Student: One lysine on this target sits where both antibody chains meet it. The target is the PCI domain of COP9 signalosome complex subunit 11 from Kluyveromyces lactis, and the binder is an Fv.

Target sequence: QLIIDIPNLVELMVTLPKDDIFISNETMFYIITVSALVSIPLDNLDTFIHLEELEQFHKHFDVLAGKGKLIINSKFMKFFDWWHNDMERLCKQDYFLEKKWDIISKTMRQKMYAFYLRIATKIQISYLSERVGISREIVTQEITQLISEACLNFQIHDDLILYQKFDPQM

Starting Fv: VH: QVQLVQSGAEVKKPGASVKVSCKASGYTFTDYYMHWVRQAPGQGLEWMGWIDPDYGETNFAQIFQGRVTLTRDTSISTAYMDLNRLKSDDTAVYYCARPLGEPGGDEGDAFGVWGAGTTVTVSS VL: DIQMTQSPSSLSASVGDRVTITCQASQDKWILVNWYQQQPGKAPKLLIYDDKDLHTGVPSRFSGSGSGTDFTFTISSLQPEDIGTYYCQQTLIGVTFGGGTKLEIK

Predicted complex (target, then binder):
Amino acid sequence: QLIIDIPNLVELMVTLPKDDIFISNETMFYIITVSALVSIPLDNLDTFIHLEELEQFHKHFDVLAGKGKLIINSKFMKFFDWWHNDMERLCKQDYFLEKKWDIISKTMRQKMYAFYLRIATKIQISYLSERVGISREIVTQEITQLISEACLNFQIHDDLILYQKFDPQM
Amino acid sequence: QVQLVQSGAEVKKPGASVKVSCKASGYTFTDYYMHWVRQAPGQGLEWMGWIDPDYGETNFAQIFQGRVTLTRDTSISTAYMDLNRLKSDDTAVYYCARPLGEPGGDEGDAFGVWGAGTTVTVSS
Amino acid sequence: DIQMTQSPSSLSASVGDRVTITCQASQDKWILVNWYQQQPGKAPKLLIYDDKDLHTGVPSRFSGSGSGTDFTFTISSLQPEDIGTYYCQQTLIGVTFGGGTKLEIK
């Protein structure tokens, strides 16, 4: 269970006050961007940003689309550079997001792990650690949890995450 | 320096087979996919397939499925492309090409290094 | 697979002209597009990758951009050595090239 599912996120965005009495436009943008990146499956981001109910936010979706494009094309170093240098700093200044940041960040890392485990039979833990900017120990723990919870056919040997049926070279 | 050196030109008759080699140097051969692209005279570039030299896994363009075989010999850092049941319209220059980065890496899948090409002529 | 429709198929321009070549993807799948130059008798050479990033050693007169299904390659001031055929390429869903644009100097 992530922060918000798509129907609840859409309902929240449509019903929010349009003036800035309680939430600035900048803060609204960060909440929307982080919630969408965390909650929406990568394949569905294009559909989400073009929903008619969200027309009033379409001019702000350029950032979300740009970051989604990075993820879909495996540009994770560029994505997490932005995530840590810009988004994390700004979101930790917000009362609501600051309290949820560790969960939000872990969920985003898990999206990256799931992407790589779908397309690769061999991955170095140090490679993932460099892309997400956290220790190898934390990556190992999170990958082990993901493999166990999703019942994936991978094993960890030292720095390597290997598909169980590794074929020998010809 | 990264190099891809291809075997020499081939002349074949219809129905024969051809094997083109591509020897890699200047990098770790098993870390990068190897792609094969052909170009008929006066025509554009046509992707044929890739091989993962580490595992031997391959993927082919649909039009070449069943006719092309990609292999490699990691001990000499060499990839091979075999095309069988040759037809006159298989006359082309055949290129090997390496991506900028490893599979799934941030450096991308654009073909940053190309061999010089191997001309294969199929004529009766 | 995603089809890449490249236009124009040929182009003639003068030294110093701004040249624009376009590619259109058959589907909006958030692809990134690469651009290659092929001079006569030579292998293709990578110029731009990931829509807009210059490959090492490529002059800054070359640029690229992309939005949705529409991708653009630009030479800001054409030089005599820019003669050749230009190809766009996507690698996300299969590997497909555009049909090519033959560039000639008037």
């Amino acid at each position: 269970q992530l922060i918000i599912d798509i129907p609840n996120l859409v309902e929240l965005m449509v019903t929010l006050p349009k003036d800035d009495i309680f939430i600035s436009n900048e803060t609204m943008f960060y909440i929307i961007t982080v919630s969408a990146l965390v909650s929406i499956p990568l394949d569905n981001l294009d559909t989400f940003i073009h929903l008619e109910e969200l027309e009033q936010f379409h001019k702000h979706f350029d950032v979300l689309a740009g970051k989604g494009k990075l993820i879909i094309n495996s540009k994770f170093m560029k994505f997490f550079d932005w995530w840590h240098n810009d988004m994390e700093r700004l979101c930790k200044q917000d009362y609501f997001l600051e309290k949820k940041w560790d969960i939000i960040s872990k969920t985003m890392r898990q999206k990256m792990y799931a992407f790589y485990l779908r397309i690769a039979t061999k991955i170095q833990i140090s490679y993932l650690s460099e892309r997400v900017g956290i220790s190898r120990e934390i990556v190992t723990q999170e990958i082990t949890q993901l493999i166990s919870e999703a019942c994936l056919n991978f094993q960890i040997h030292d720095d390597l995450i290997l598909y169980q049926k590794f074929d020998p070279q010809m | 320096q990264v190099q891809l050196v291809q075997s020499g030109a081939e002349v074949k008759k219809p129905g024969a087979s051809v094997k083109v080699s591509c020897k890699a140097s200047g990098y770790t051969f098993t870390d990068y996919y190897m792609h094969w692209v052909r170009q008929a005279p006066g025509q554009g570039l046509e992707w044929m397939g890739w091989i993962d030299p580490d595992y031997g896994e391959t993927n082919f363009a649909q039009i070449f499925q069943g006719r092309v075989t990609l292999t490699r010999d990691t001990s000499i850092s060499t990839a091979y492309m075999d095309l069988n049941r040759l037809k006159s319209d298989d006359t082309a220059v055949y290129y090997c090409a390496r991506p900028l980065g490893e599979p799934g890496g941030d450096e991308g899948d654009a073909f940053g290094v190309w061999g010089a090409g191997t001309t294969v002529t199929v004529s009766s | 697979d995603i089809q890449m429709t490249q236009s124009p198929s040929s182009l003639s321009a003068s030294v110093g002209d701004r040249v624009t070549i376009t590619c259109q993807a058959s589907q909006d799948k958030w692809i990134l597009v690469n651009w290659y130059q092929q001079q006569p008798g030579k292998a293709p050479k990578l110029l731009i990758y990931d829509d807009k990033d210059l490959h090492t050693g490529v002059p800054s007169r070359f640029s690229g951009s992309g939005s949705g299904t529409d991708f653009t390659f630009t030479i800001s001031s054409l030089q005599p050595e820019d003669i050749g055929t230009y190809y766009c390429q996507q690698t996300l869903i299969g590997v497909t090239f555009g049909g090519g644009t033959k560039l000639e100097i008037k």

What holds them together?

Tutor: Every structure and outcome here is a prediction, with no measured affinity behind it. Numbering runs sequentially along each chain. Binder residues carry HC (heavy chain) or LC (light chain); the rest are the target's.

Your lysine, K75, pairs with LC D50 and lies against LC L32 and HC D106. Other binder carboxylates meet K69, K78, K122 and R131, while LC W30 rests on a helical patch including L45, A65 and I72.

Student: What does HC L100R+E107D+G108D do in CDR-H3?

Tutor: Predicted affinity falls sharply, and no reliable pose emerges. HC E107 has a salt bridge to R131 in the start, HC G108 grazes K75, and HC L100 has no stable contact. Aspartate may be too short for that bridge, or the loop may need its glycine, but the mutations can't be separated.

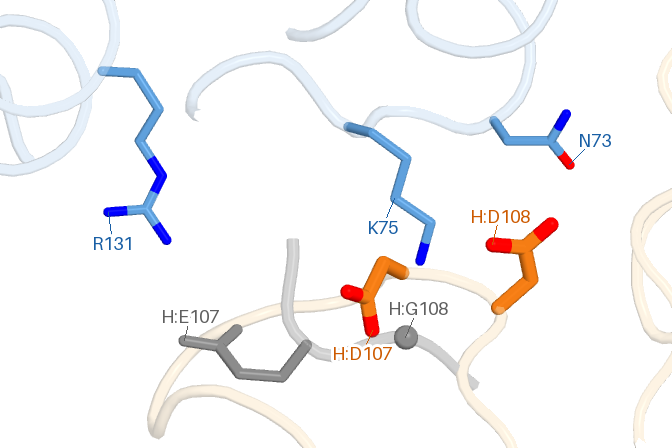
HC E107D+G108D overlaid on the earlier pose near N73, K75 and R131, with old side chains gray, new ones orange and target residues blue. Throughout, dashed lines are the polar contacts of just the one model drawn; only those that persist from model to model count as bonds in the text.

Student: And HC G105H, in the same loop?

Tutor: The modelled interaction gets stronger, making this the running best. Glycine offers only a backbone hydrogen bond to Y127, whereas histidine packs against Y116 and hydrogen-bonds to it. A polar ring plausibly suits this tyrosine-lined surface. The pose also moves: HC E102 reaches Y127 and R131, and HC D109 pairs with K75, though HC D106 loses its bonds to the F76 and M77 backbone.

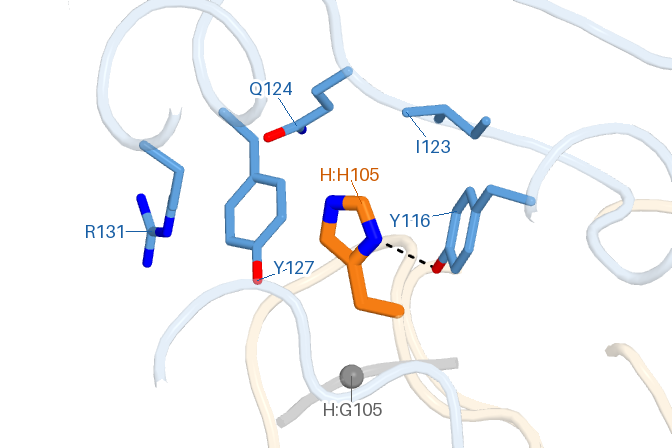
HC G105H with target residues Y116, Y127 and R131.

Student: What about HC Y55N in CDR-H2?

Tutor: Predicted binding is essentially unchanged, so tyrosine stays. In this pose it only brushes T121 and L162, and asparagine makes no lasting contact, so there is probably little to lose. The pose shifts, and LC L92 comes off I72.

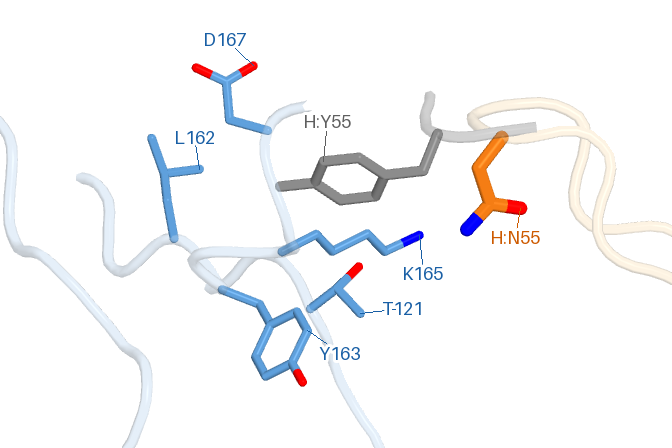
HC Y55N near T121, L162 and Y163.

Student: How does HC T30I+Y55R + LC D50F fare?

Tutor: It ranks far lower, without a dependable pose. HC T30, in CDR-H1, and HC Y55 touch the target only lightly in the running best, but LC D50, in CDR-L2, bridges to K75 and K78. Phenylalanine can't balance those charges, which makes it a suspect, though not an isolated one.

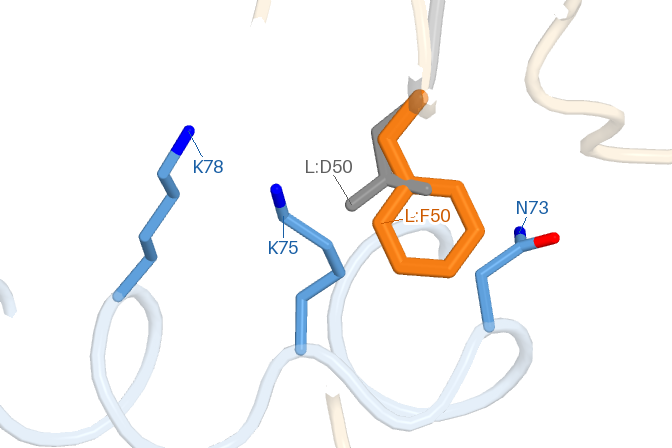
LC D50F beside N73, K75 and K78.

Student: What happens with HC D52Y+L100R+E102P?

Tutor: Predicted affinity rises, and all three mutations join HC G105H in the running best. In CDR-H2, the aspartate barely reaches T121 and K122; the larger tyrosine lies against T121 and hydrogen-bonds to it. HC P102 gives up the glutamate's contacts with Y127 and R131, and HC R100 makes no steady contact.

The pose shifts so that HC D106 regains its bond to the M77 backbone and bonds through its own backbone to K75 and Y127. LC D28 also leaves the like-charged D46, though HC D109 loses K75. Proline may help shape the loop, but no single mutation can take the credit. We do learn that HC L100R is tolerated in this setting.

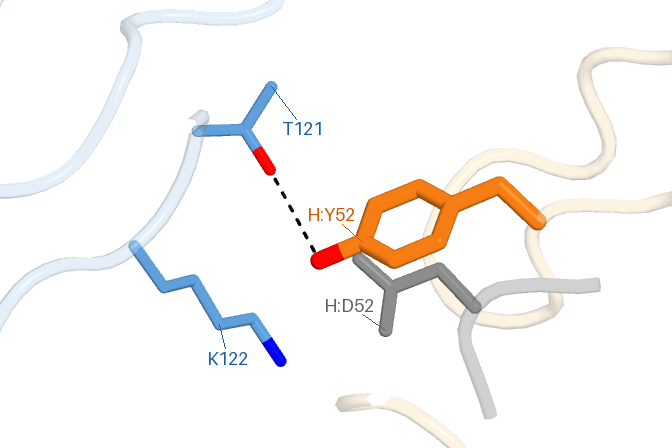
HC D52Y next to T121 and K122.

Student: And changing CDR-H3 with HC G104T+H105N+D106N?

Tutor: Predicted binding is greatly reduced. HC T104 gains a backbone bond to Y116, but HC N105 keeps only the packing on Y127. Neutral HC N106 turns to S74 and Y116, abandoning the aspartate's salt bridge to R131 and its bonds to K75, M77 and Y127. That network probably matters more than its replacements.

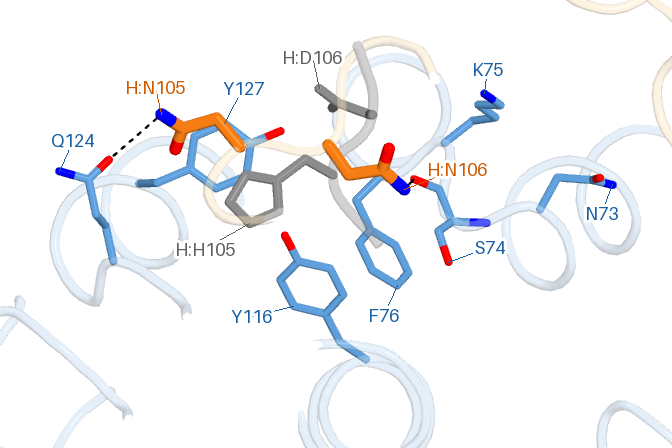
HC H105N+D106N among S74, K75, Y116 and Y127.

Student: Where does HC Y52R + LC L32F+D50Q land?

Tutor: Far below the running best. HC R52 still hydrogen-bonds to T121 and adds the I119 backbone, while LC F32, in CDR-L1, covers K69, N73 and K75 as leucine does. However, LC Q50 touches K75 without a salt bridge, and HC D54 loses its bridge to K122. Removing an acid and adding a base plausibly suits this lysine-rich site poorly.

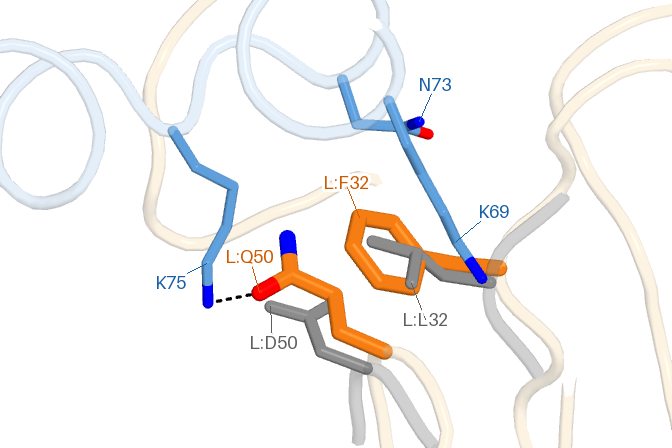
LC L32F+D50Q facing K69, N73 and K75.

Student: What does HC P103G do alone?

Tutor: The modelled interaction gets much weaker. The proline only skims I119 and A120, and glycine makes no stable contact, so direct contacts explain little. Elsewhere, the hydrogen bonds from HC H105 to Y116 and from HC Y52 to T121 disappear, despite new salt bridges to K75 and K78. I infer that proline's rigid backbone holds CDR-H3 in a useful shape.

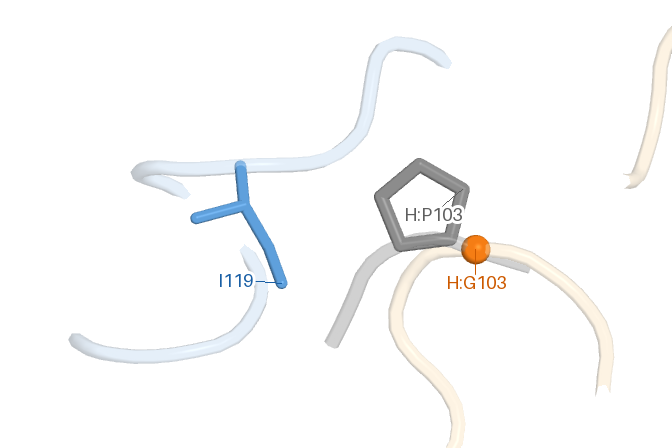
HC P103G beside I119.

Student: How about HC Y55H+P103L + LC L32V?

Tutor: Predicted affinity drops steeply. In the current running best, HC Y55 lies against T121 and K165 and bonds to the Y163 backbone; histidine merely grazes T121. HC L103 hardly touches Y127, and the shorter LC V32 misses K75. The pose shifts, HC D31 loses K122, and the same hydrogen bonds vanish as with HC P103G. The missing proline could be responsible, but so could its companions.

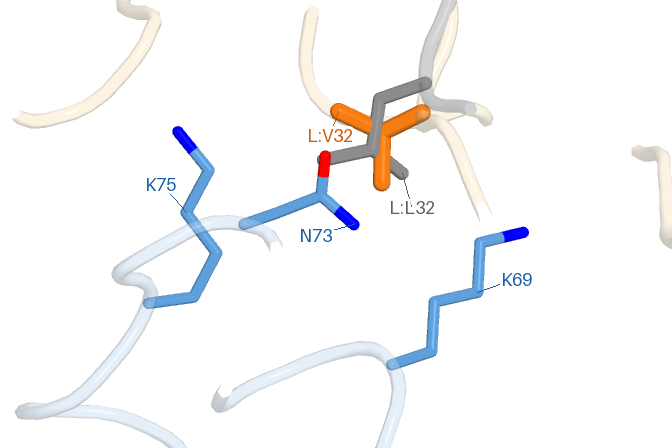
LC L32V with K69, N73 and K75.

Student: And HC Y55F + LC L32Q+L92F?

Tutor: This variant ranks lower. HC F55 packs against T121, Y163 and K165 but has no hydroxyl for the backbone bond. LC Q32 keeps K69 and N73 and loses K75. In CDR-L3, LC F92 sits on I72 just as leucine does. Either lost contact might account for the decline.

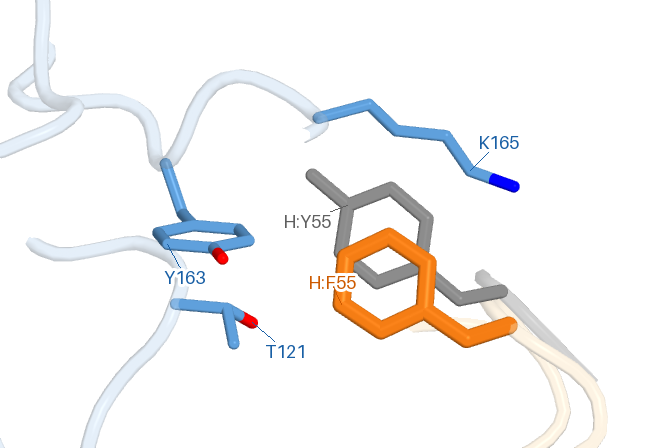
HC Y55F against T121, Y163 and K165.

Student: What comes of HC Y52H?

Tutor: Predicted binding stays about level, and tyrosine is retained. Histidine preserves the hydrogen bond to T121 without the packing, suggesting that either polar ring serves here.

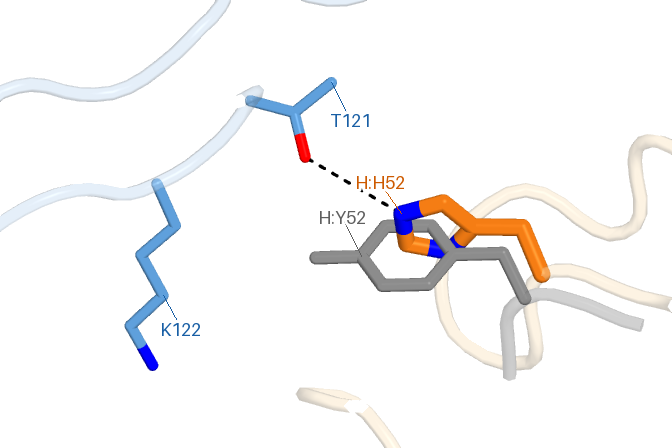
HC Y52H near T121 and K122.

Student: What about HC G104D+D106K+E107S?

Tutor: It brings a large fall in predicted affinity. HC D104 bonds to Y116 and Y127 and bridges to R131, where glycine makes only glancing contact. But HC K106 just brushes I119, forfeiting the aspartate's network, and HC S107 loses the glutamate's bridge to R131. HC H105 also loses its bond to Y116 and its packing on Y127. Lysine is probably unwelcome between K75 and R131, and a relocated acid doesn't rescue this combination.

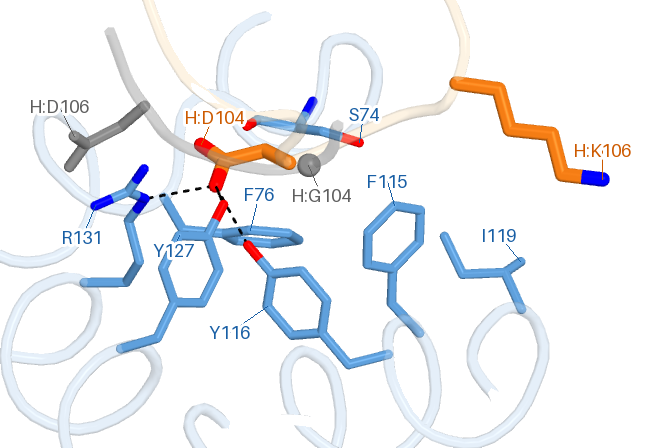
HC G104D+D106K near Y116, I119, Y127 and R131, with the old binder overlaid on the new pose.

Student: How does HC Y55L+P103L + LC D53F compare?

Tutor: The modelled interaction is far weaker. HC L55 keeps T121 and K165 but not the bond to Y163. HC L103 now nestles against I119 and A120, and LC F53 replaces a salt bridge to K78 with packing. HC D54 loses its bridge to K122, and the hydrogen bonds of HC Y52 and HC H105 go again. The added nonpolar contact apparently can't repay these losses.

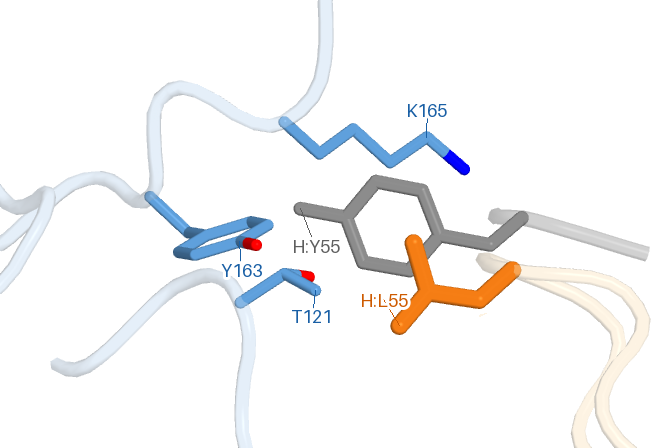
HC Y55L alongside T121, Y163 and K165.

Student: And LC L32H by itself?

Tutor: Predicted binding is much reduced, and no trustworthy pose remains. Leucine lies against K69, N73 and K75, presumably using the lysines' hydrocarbon stems. With no pose the cause is uncertain, but this spot may need leucine's particular nonpolar shape. Phenylalanine, valine and glutamine also appear only in lower-ranked variants, though always with other mutations.

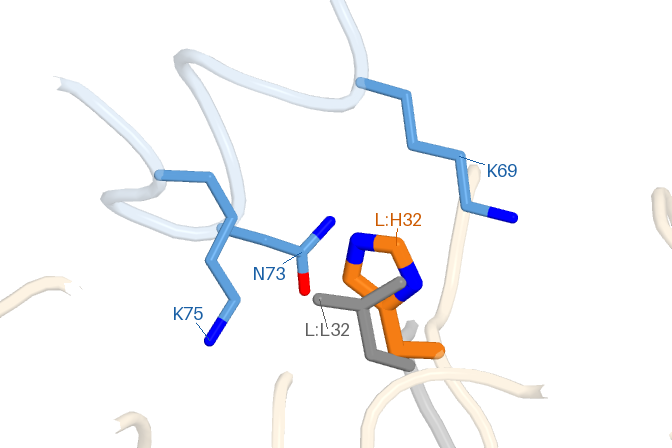
LC L32H beside K69, N73 and K75.

Student: Which design is best overall?

Tutor: The one carrying HC D52Y+L100R+E102P+G105H, with its light chain unchanged. It ranks far above the start, and its interface is predicted with confidence.

Its sequence: VH: QVQLVQSGAEVKKPGASVKVSCKASGYTFTDYYMHWVRQAPGQGLEWMGWIYPDYGETNFAQIFQGRVTLTRDTSISTAYMDLNRLKSDDTAVYYCARPRGPPGHDEGDAFGVWGAGTTVTVSS VL: DIQMTQSPSSLSASVGDRVTITCQASQDKWILVNWYQQQPGKAPKLLIYDDKDLHTGVPSRFSGSGSGTDFTFTISSLQPEDIGTYYCQQTLIGVTFGGGTKLEIK

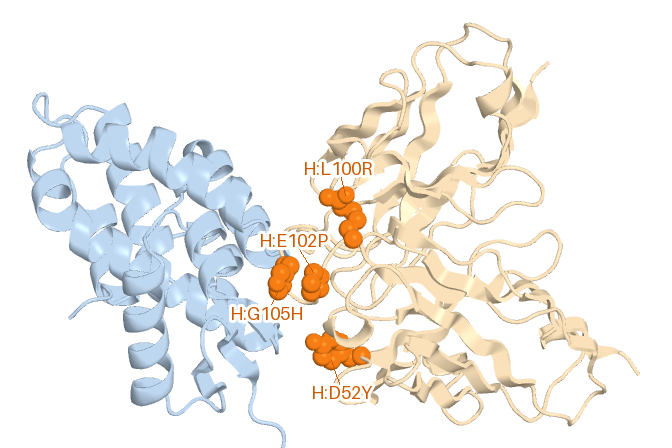
The whole final complex, with the target pale blue, the binder pale orange and side chains that differ from the start as orange spheres.

Student: So what does this target want from a binder?

Tutor: The predictions favor acids facing its basic residues: HC D106 and HC E107 at R131, HC D31 and HC D54 at K122, and LC D50, LC D51 and LC D53 at K75, K69 and K78. They favor polar rings too, with histidine at HC 105 against Y116 and Y127, and tyrosine or histidine at HC 52 against T121. HC Y55 reaches Y163 in the final pose, although it is dispensable in an earlier one.

Keep proline at HC 103, probably for loop shape, and leucine at LC 32. LC W30 covers the helical patch, but no variant tests it. Avoid glycine at HC 103 and histidine at LC 32, each costly alone in the models. Be wary of neutralizing or reversing the acids at HC 106, LC 50 and LC 53, though that evidence comes only from combined mutations.